The target is a HyaD/HybD family hydrogenase maturation endopeptidase from Gammaproteobacteria.

Here is its sequence: MPAEIDFLLGDTLDPYPAAEVLVLGLGNCLIEDEGVGVAAIEYLMHHYDFPDEVELLDGGTSGMGLLDDLRNREHVIVLDAVRTGHKPGELVVLKDAQVPAFFRSKVSPHQLALSDVLAVLTLTNEQPGKISVIGVEPVSLKTRVGLSSLVSRQLKPMVEEVILQLSDAGYIVTEKPETSQKQDYYPKQVGM

And here is the minibinder we start from: MRREIVRELLRLFEEGSDAALEEFLEALRDNGISDEDLEEARRRWRRGESSIDFAMFIRSLLNR

The predicted pose of the binder on its target:
């Protein structure tokens, strides 16, 4: 096996315990609406404080580099652009039995990589206990930075759904005071 | 779980080729999986079963 595979499979170089909940933003900020998941993570980091049991992660377009980040989580909340047959710009929330069908669709490279990572974790019985997907149907996928106006309007609803799911699970999330909200963000990069 | 099976599964996901499939199936055979079950694994892969469903099936074979 190549050294990269050994690193991914169990040469874990990160001994720190993972938070119970991972809020994972996926996407490519260089392809318009494909950046919505990353934009949502940025918004969450700037406007809210989370308890130690909740980790926020900008996963970008990382593939198998997500293996250690997803391993043995109680709950993973995925923020992404999704194509589930709803109207462009529509917010889509998938839970429970809806989530496997989403990953069977194989509609984008980063969805494929995530499903492959989850498959490996399933084989080793290290899969997350629960997965939710909070997504927006893309309107435009041109090669440019920025979200379409319809998808941009769904950013706050996406964020509110994350907060709702965390609150329903008993986690206390507080909004930052206006004076302490950051203008920029530097999210943790997967595989860094 | 045997690291060789996981390594070959990752290779299969990456390459998707018939050669990668046969290497993966050989790793399973080396770990005691019957020819009958290997044929079922081959059928599932070739009909395009999802990565997660495929992994669940393989896990079930390894837990017997």
């Amino acid at each position: 096996m190549p050294a990269e595979i050994d690193f991914l499979l169990g040469d874990t170089l990160d001994p720190y315990p993972a938070a119970e909940v991972l809020v994972l933003g996926l996407g490519n900020c260089l392809i318009e609406d494909e950046g919505v998941g990353v934009a949502a993570i940025e918004y969450l980091m700037h406007h809210y404080d989370f308890p130690d049991e909740v980790e926020l992660l900008d996963g970008g377009t990382s593939g198998m580099g997500l293996l250690d980040d997803l391993r043995n989580r109680e709950h993973v909340i995925v923020l992404d652009a999704v194509r589930t047959g709803h109207k462009p710009g529509e917010l889509v929330v998938l839970k429970d039995a809806q989530v496997p069908a989403f990953f069977r669709s194989k509609v984008s490279p980063h969805q494929l990589a995530l499903s492959d990572v989850l498959a490996v974790l399933t084989l080793t019985n290290e899969q997350p206990g629960k997965i939710s997907v909070i997504g927006v149907e893309p309107v435009s996928l041109k090669t440019r930075v920025g979200l379409s106006s319809l998808v941009s309007r769904q950013l706050k609803p996406m964020v509110e759904e994350v907060i709702l799911q965390l609150s329903d699970a008993g986690y206390i999330v507080t909004e930052k005071p206006e004076t302490s909200q950051k203008q920029d963000y530097y999210p943790k990069q997967v595989g860094m | 779980m045997r690291r060789e099976i996981v390594r070959e599964l990752l290779r299969l996901f990456e390459e998707g080729s018939d050669a990668a499939l046969e290497e993966f199936l050989e790793a399973l055979r080396d770990n005691g999986i019957s020819d009958e079950d290997l044929e079922e694994a081959r059928r599932r892969w070739r009909r395009g079963e999802s990565s997660i469903d495929f992994a669940m099936f393989i896990r079930s074979l390894l837990n017997r």

Every structure and outcome you will meet is computed, with a prediction rather than an assay deciding each verdict.

Our first mutant is S50P/S51V, and if we adopt it, the starting design is predicted to be outperformed. At the start of the binder's helix 4, S51 hydrogen-bonds to target D116. Valine gives up that bond and rests against target S115 and A119. In the preceding loop, proline packs against target R104, which serine only grazes. Added nonpolar contact may outweigh the lost bond, though we cannot divide the credit. This mutant becomes the template, the best design so far, on which we build.

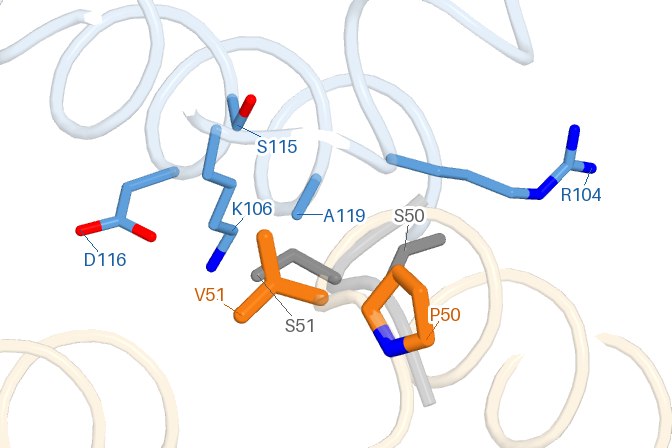
S50P/S51V near target R104, S115, D116 and A119, with old side chains in gray, new ones in orange and target residues in blue. Each close-up shows one of several predicted models, with close polar atoms joined by dashes; the description keeps to bonds found in a majority of the models.

Next is I52H/R59I, which, from what the model says, likely diminishes binding greatly. In the template, binder I52 nestles among target F103, S115, L118 and A119. Binder R59 lies along target T122 and L123, hydrogen-bonding to the T122 backbone and to N125. The mutant cannot be placed reliably. Histidine brings polarity to a greasy patch, and isoleucine cannot make arginine's hydrogen bonds, so either could be responsible.

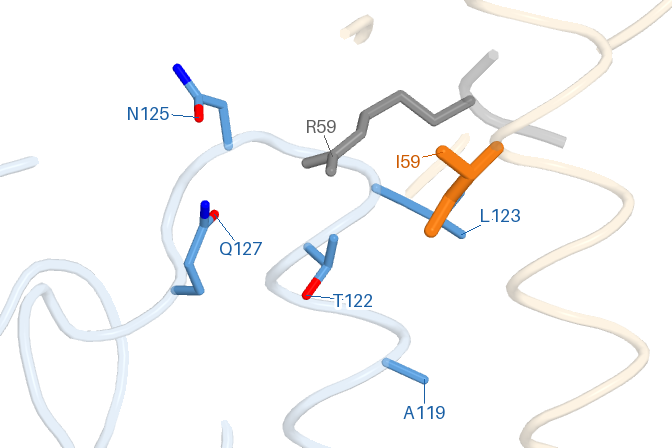
R59I beside target T122, L123, N125 and Q127.

The A55V mutant shows far poorer predicted binding. This alanine in binder helix 4 sits against target A119 and T122, and with valine no convincing complex forms. I infer that the fit is too close for two extra methyl groups, so we keep alanine.

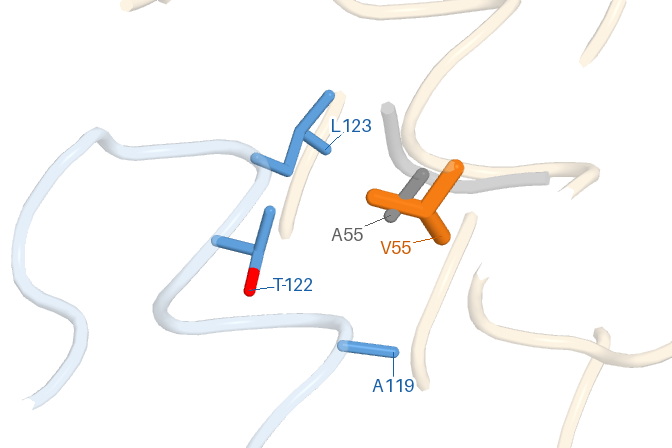
A55V with target A119, T122 and L123.

R11S, compared with the template, is predicted to roughly preserve affinity. Neither side chain at this position in binder helix 1 keeps a lasting contact with the target, which probably explains why removing a charge matters so little. The template stays as it is.

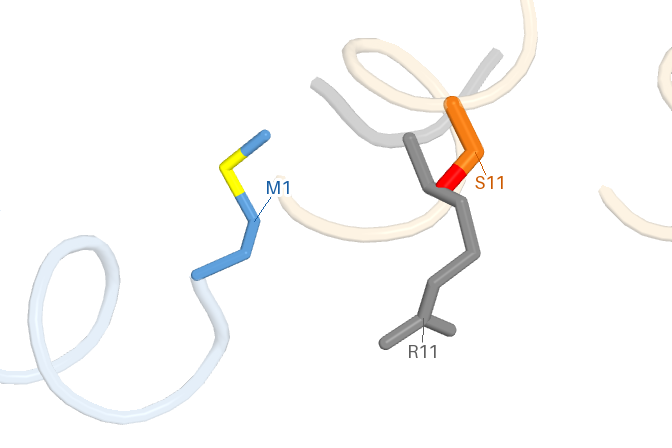
R11S and the target's M1.

If we make V51E/R59I, we expect the template to remain much the better binder. The mutant has no dependable bound arrangement. Glutamate puts a negative charge where valine meets target S115 and A119, close to the target's acidic D116, and isoleucine again removes the hydrogen bonds of binder R59. Both are plausible costs, and this pair does not separate them.

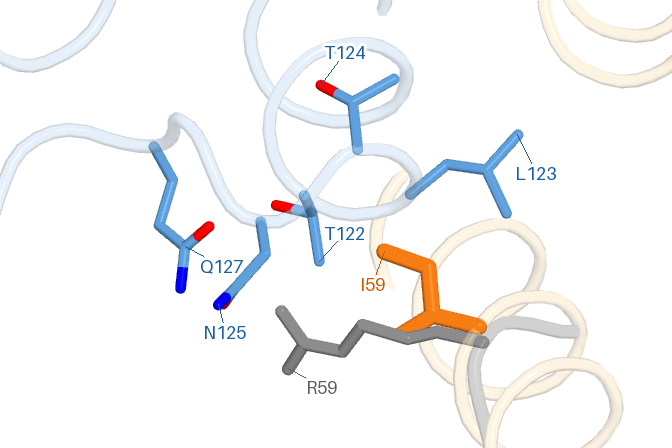
R59I near target T122, L123 and N125, with the mutant laid onto the template's pose.

Now A55W/R59N: according to the model, it likely weakens binding severely. Again the binder's placement is uncertain. Since even valine is poorly tolerated against target A119 and T122, tryptophan alone might suffice. But asparagine also lacks arginine's reach toward target N125, so I cannot blame just one change.

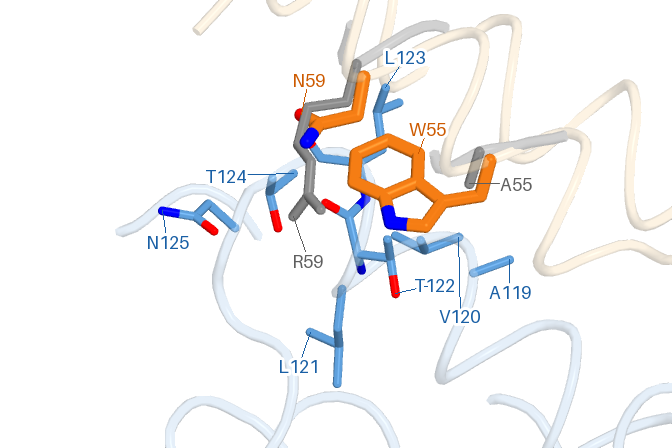
A55W/R59N superimposed on the template's pose, with target A119, T122, L123 and N125.

The F13L mutant shows better binding in the prediction. In the starting design, this phenylalanine in binder helix 1 touches target D116, A119 and V120, and it still does in the template. Leucine keeps only D116. The contacts alone do not explain the gain, though a smaller hydrophobic side chain may let the helices settle more comfortably. We carry F13L into the template.

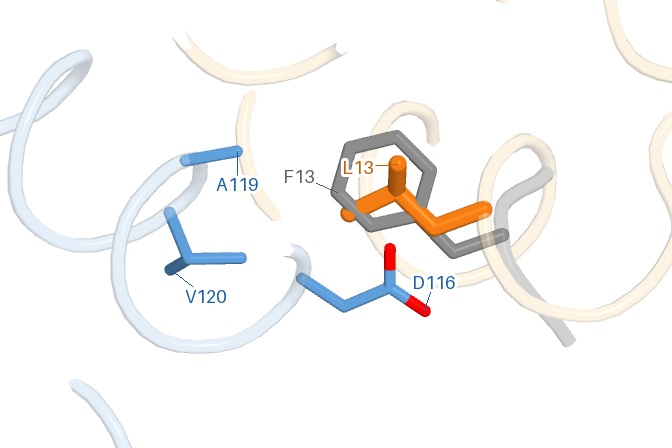
F13L facing target D116, A119 and V120.

Against this new template, I5L is predicted to leave affinity about the same. Both isomers, early in binder helix 1, merely brush target L123. Binder R59 loses its packing against that same leucine, apparently at little cost. We stay with isoleucine.

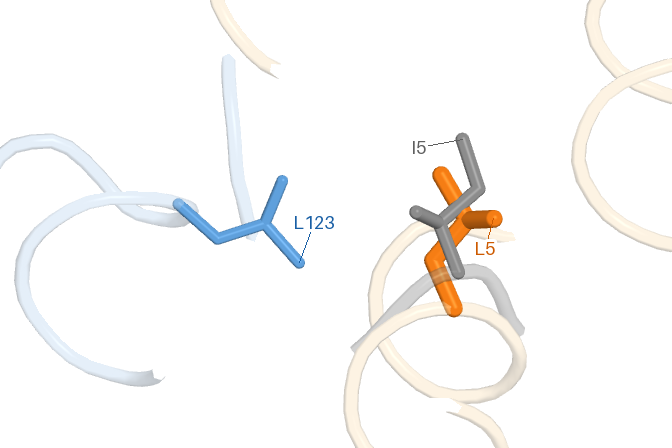
I5L next to target L123.

If L13M goes ahead, the template is expected to be the better binder. Methionine touches target D116 just as leucine does, but elsewhere the salt bridge between binder D53 and target R104 disappears. Perhaps the longer, more flexible side chain shifts how the binder sits. Leucine stays.

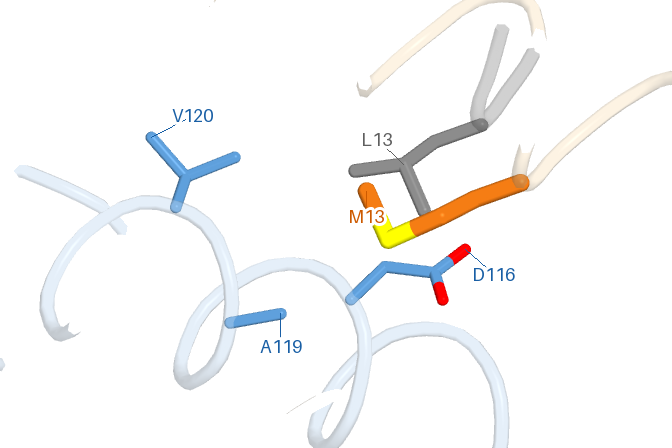
L13M with target D116, A119 and V120.

From what the model says, D53F likely diminishes binding a great deal. The aspartate in binder helix 4 pairs with the positive charge of target R104. Phenylalanine cannot do that and leans on target P100 instead, while binder I52 loses touch with target A119. A new nonpolar contact seems a poor trade for the charge pair and the packing beside it.

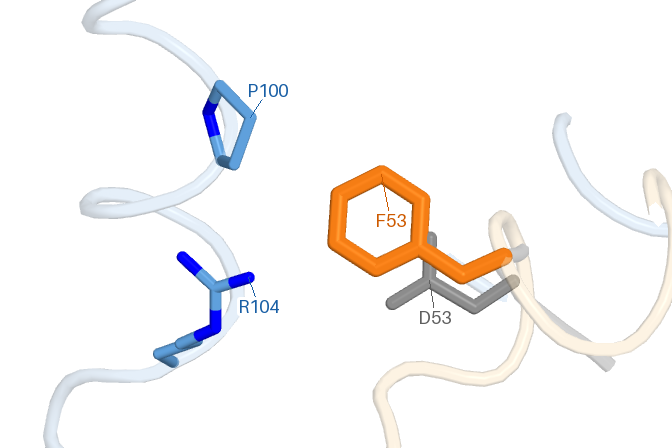
D53F with target P100 and R104.

The M1R/V51Y mutant shows much poorer modelled binding. Binder position 1 has no stable contact as methionine or arginine. At binder position 51, tyrosine touches target S115 and D116 but gives up A119. Binder I52 also loses that alanine, and binder D53 loses its salt bridge. I suspect the bulky ring, although two changes are in play.

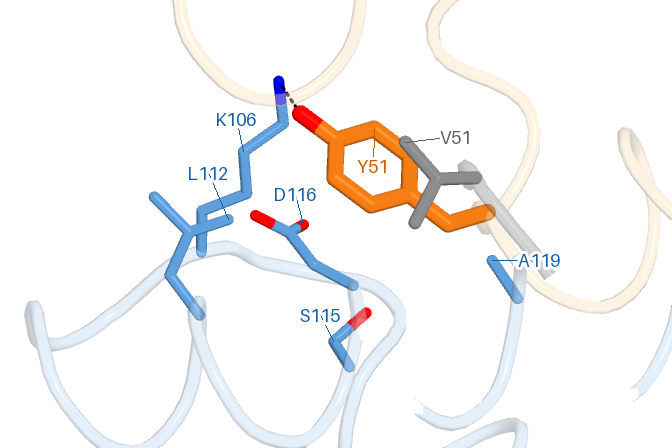
V51Y among target K106, L112, S115, D116 and A119.

V51Y alone, compared with the template, is predicted to reduce affinity sharply. So tyrosine is sufficient without M1R. It keeps only target S115, and once more both it and binder I52 are off target A119. The ring may prop the start of helix 4 away from a surface that compact valine fits closely.

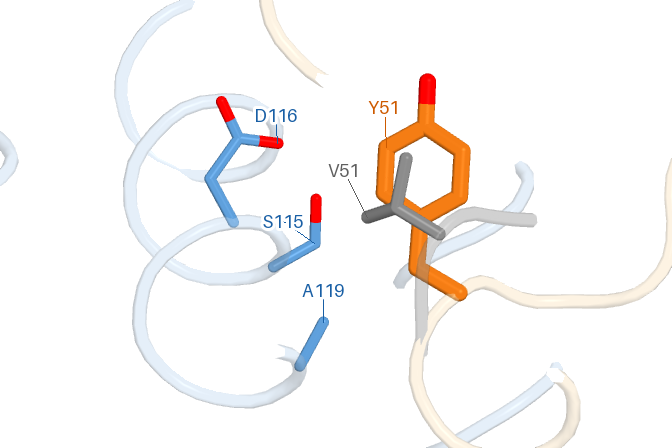
V51Y beside target S115, D116 and A119.

Suppose we make M1W/L13T: the template is predicted to stay far ahead. Binder position 1 still finds no regular partner, and threonine, like leucine, touches target D116, so the contacts offer no explanation. Threonine is smaller, more polar and less comfortable in a helix, which makes it my suspect, but it is not tested alone.

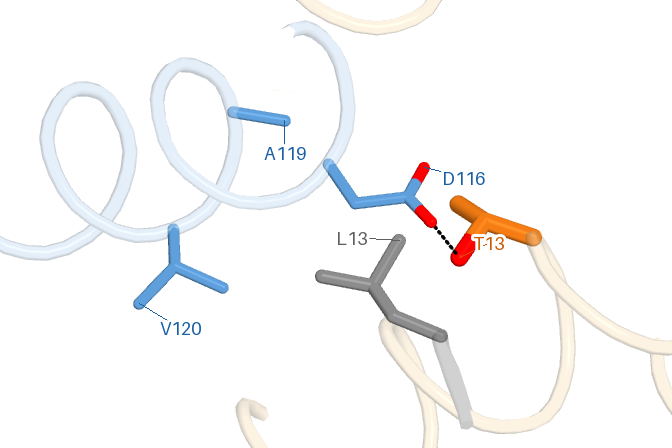
L13T near target D116, A119 and V120.

For R7L, the model suggests essentially no effect on binding. In the template, this arginine in binder helix 1 lies against P2 and I5 near the target's N terminus, and leucine retains the contact with target I5. Neither the charge nor the touch on target P2 appears to count for much. We do not take the change forward.

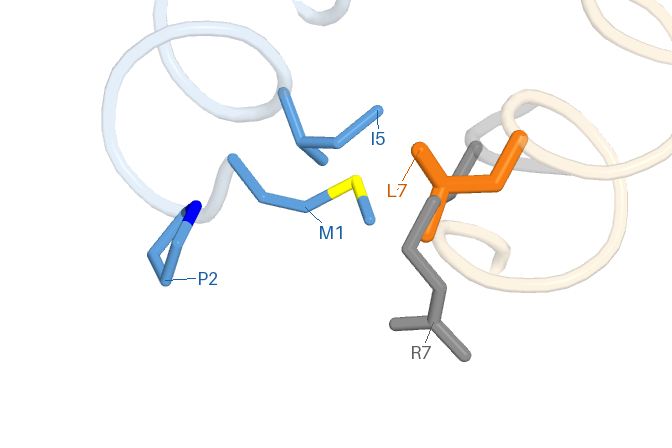
R7L with the target's M1, P2 and I5.

The I52E mutant shows far weaker computed binding. Isoleucine's contacts with target F103, S115, L118 and A119 give way to a complex too uncertain to interpret. Burying a carboxylate in this largely hydrophobic patch would mean stripping away its water with little in return. Here a single change tells us that binder position 52 matters, consistent with the earlier pair containing histidine.

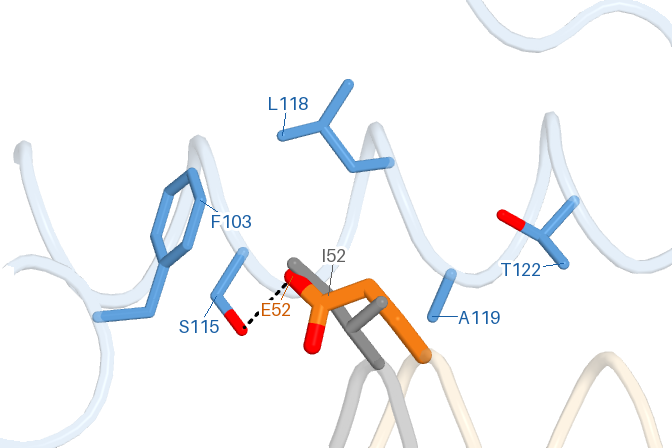
I52E among target F103, S115, L118 and A119.

Relative to the template, L13N is predicted to reduce affinity greatly. Yet asparagine hydrogen-bonds to target D116, binder V6 gains contact with target V120, and binder R3 and R7 engage target D6 through a bond to its backbone and a salt bridge. Added contacts need not make a better design, and these do not account for the outcome. One reading is that position 13 wants a moderately sized nonpolar side chain, with leucine's shape fitting better than phenylalanine's or methionine's.

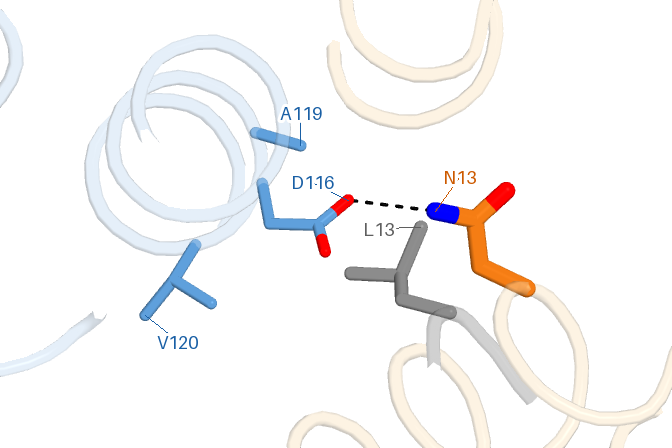
L13N facing target D116, A119 and V120.

If we introduce L9F, the template is predicted to be outperformed. Leucine in binder helix 1 already meets target V120 and L123. Phenylalanine keeps both and reaches target A119, while binder A55 gains contact with target L123. The broader ring plausibly fills spare room on this hydrophobic face, and we keep it.

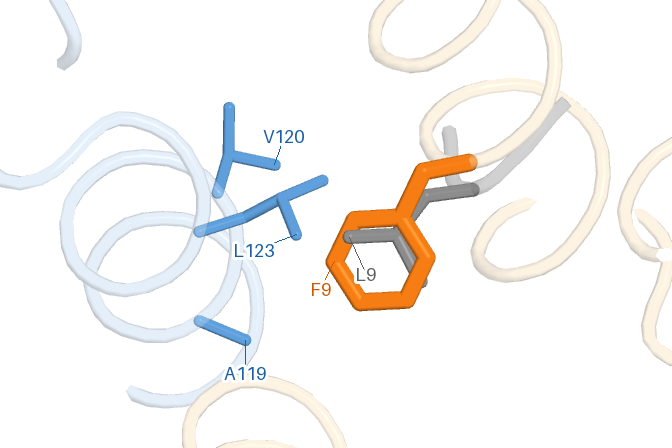
L9F against target A119, V120 and L123.

The best design overall therefore carries L9F/F13L/S50P/S51V. It is predicted to bind far better than the starting design, and its interface is modelled with confidence.

Here is its sequence: MRREIVREFLRLLEEGSDAALEEFLEALRDNGISDEDLEEARRRWRRGEPVIDFAMFIRSLLNR

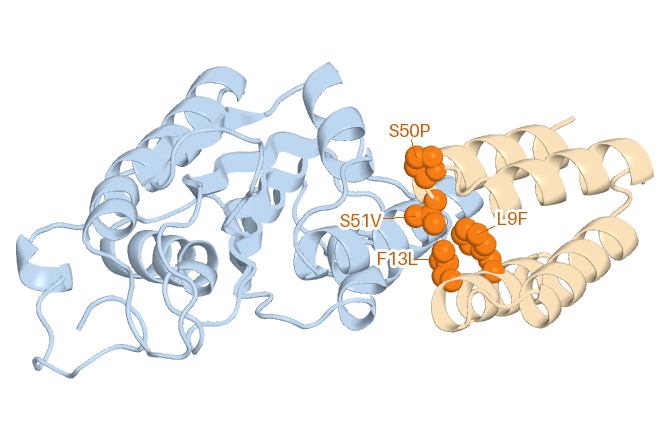
The whole final complex, with the target in pale blue, the binder in pale orange and the side chains of L9F/F13L/S50P/S51V as orange spheres.

So what does this target want? The predictions favor two binder helices packed closely against the target's helical stretch from S115 to L123. On binder helix 1, they favor an aromatic ring at position 9, over target A119, V120 and L123, and leucine at 13, beside target D116. Binder L10 adds contact with target M64 and V120, though it is never varied.

Around binder helix 4, they favor proline at 50 together with compact valine at 51, hydrophobic isoleucine at 52 against target F103 and L118, an acidic residue at 53 for target R104, and tiny alanine at 55. Binder M56 and I58, both untested, rest on target T122 and L123 respectively. Binder R59 hydrogen-bonds to the target's T122 backbone, N125 and Q127, and looks worth keeping, although it is never changed alone.

The predictions leave some freedom at binder positions 5, 7 and 11. They argue against a bulky ring at 51, extra size at 55, a negative charge at 52, a polar side chain at 13, and giving up the salt bridge at 53.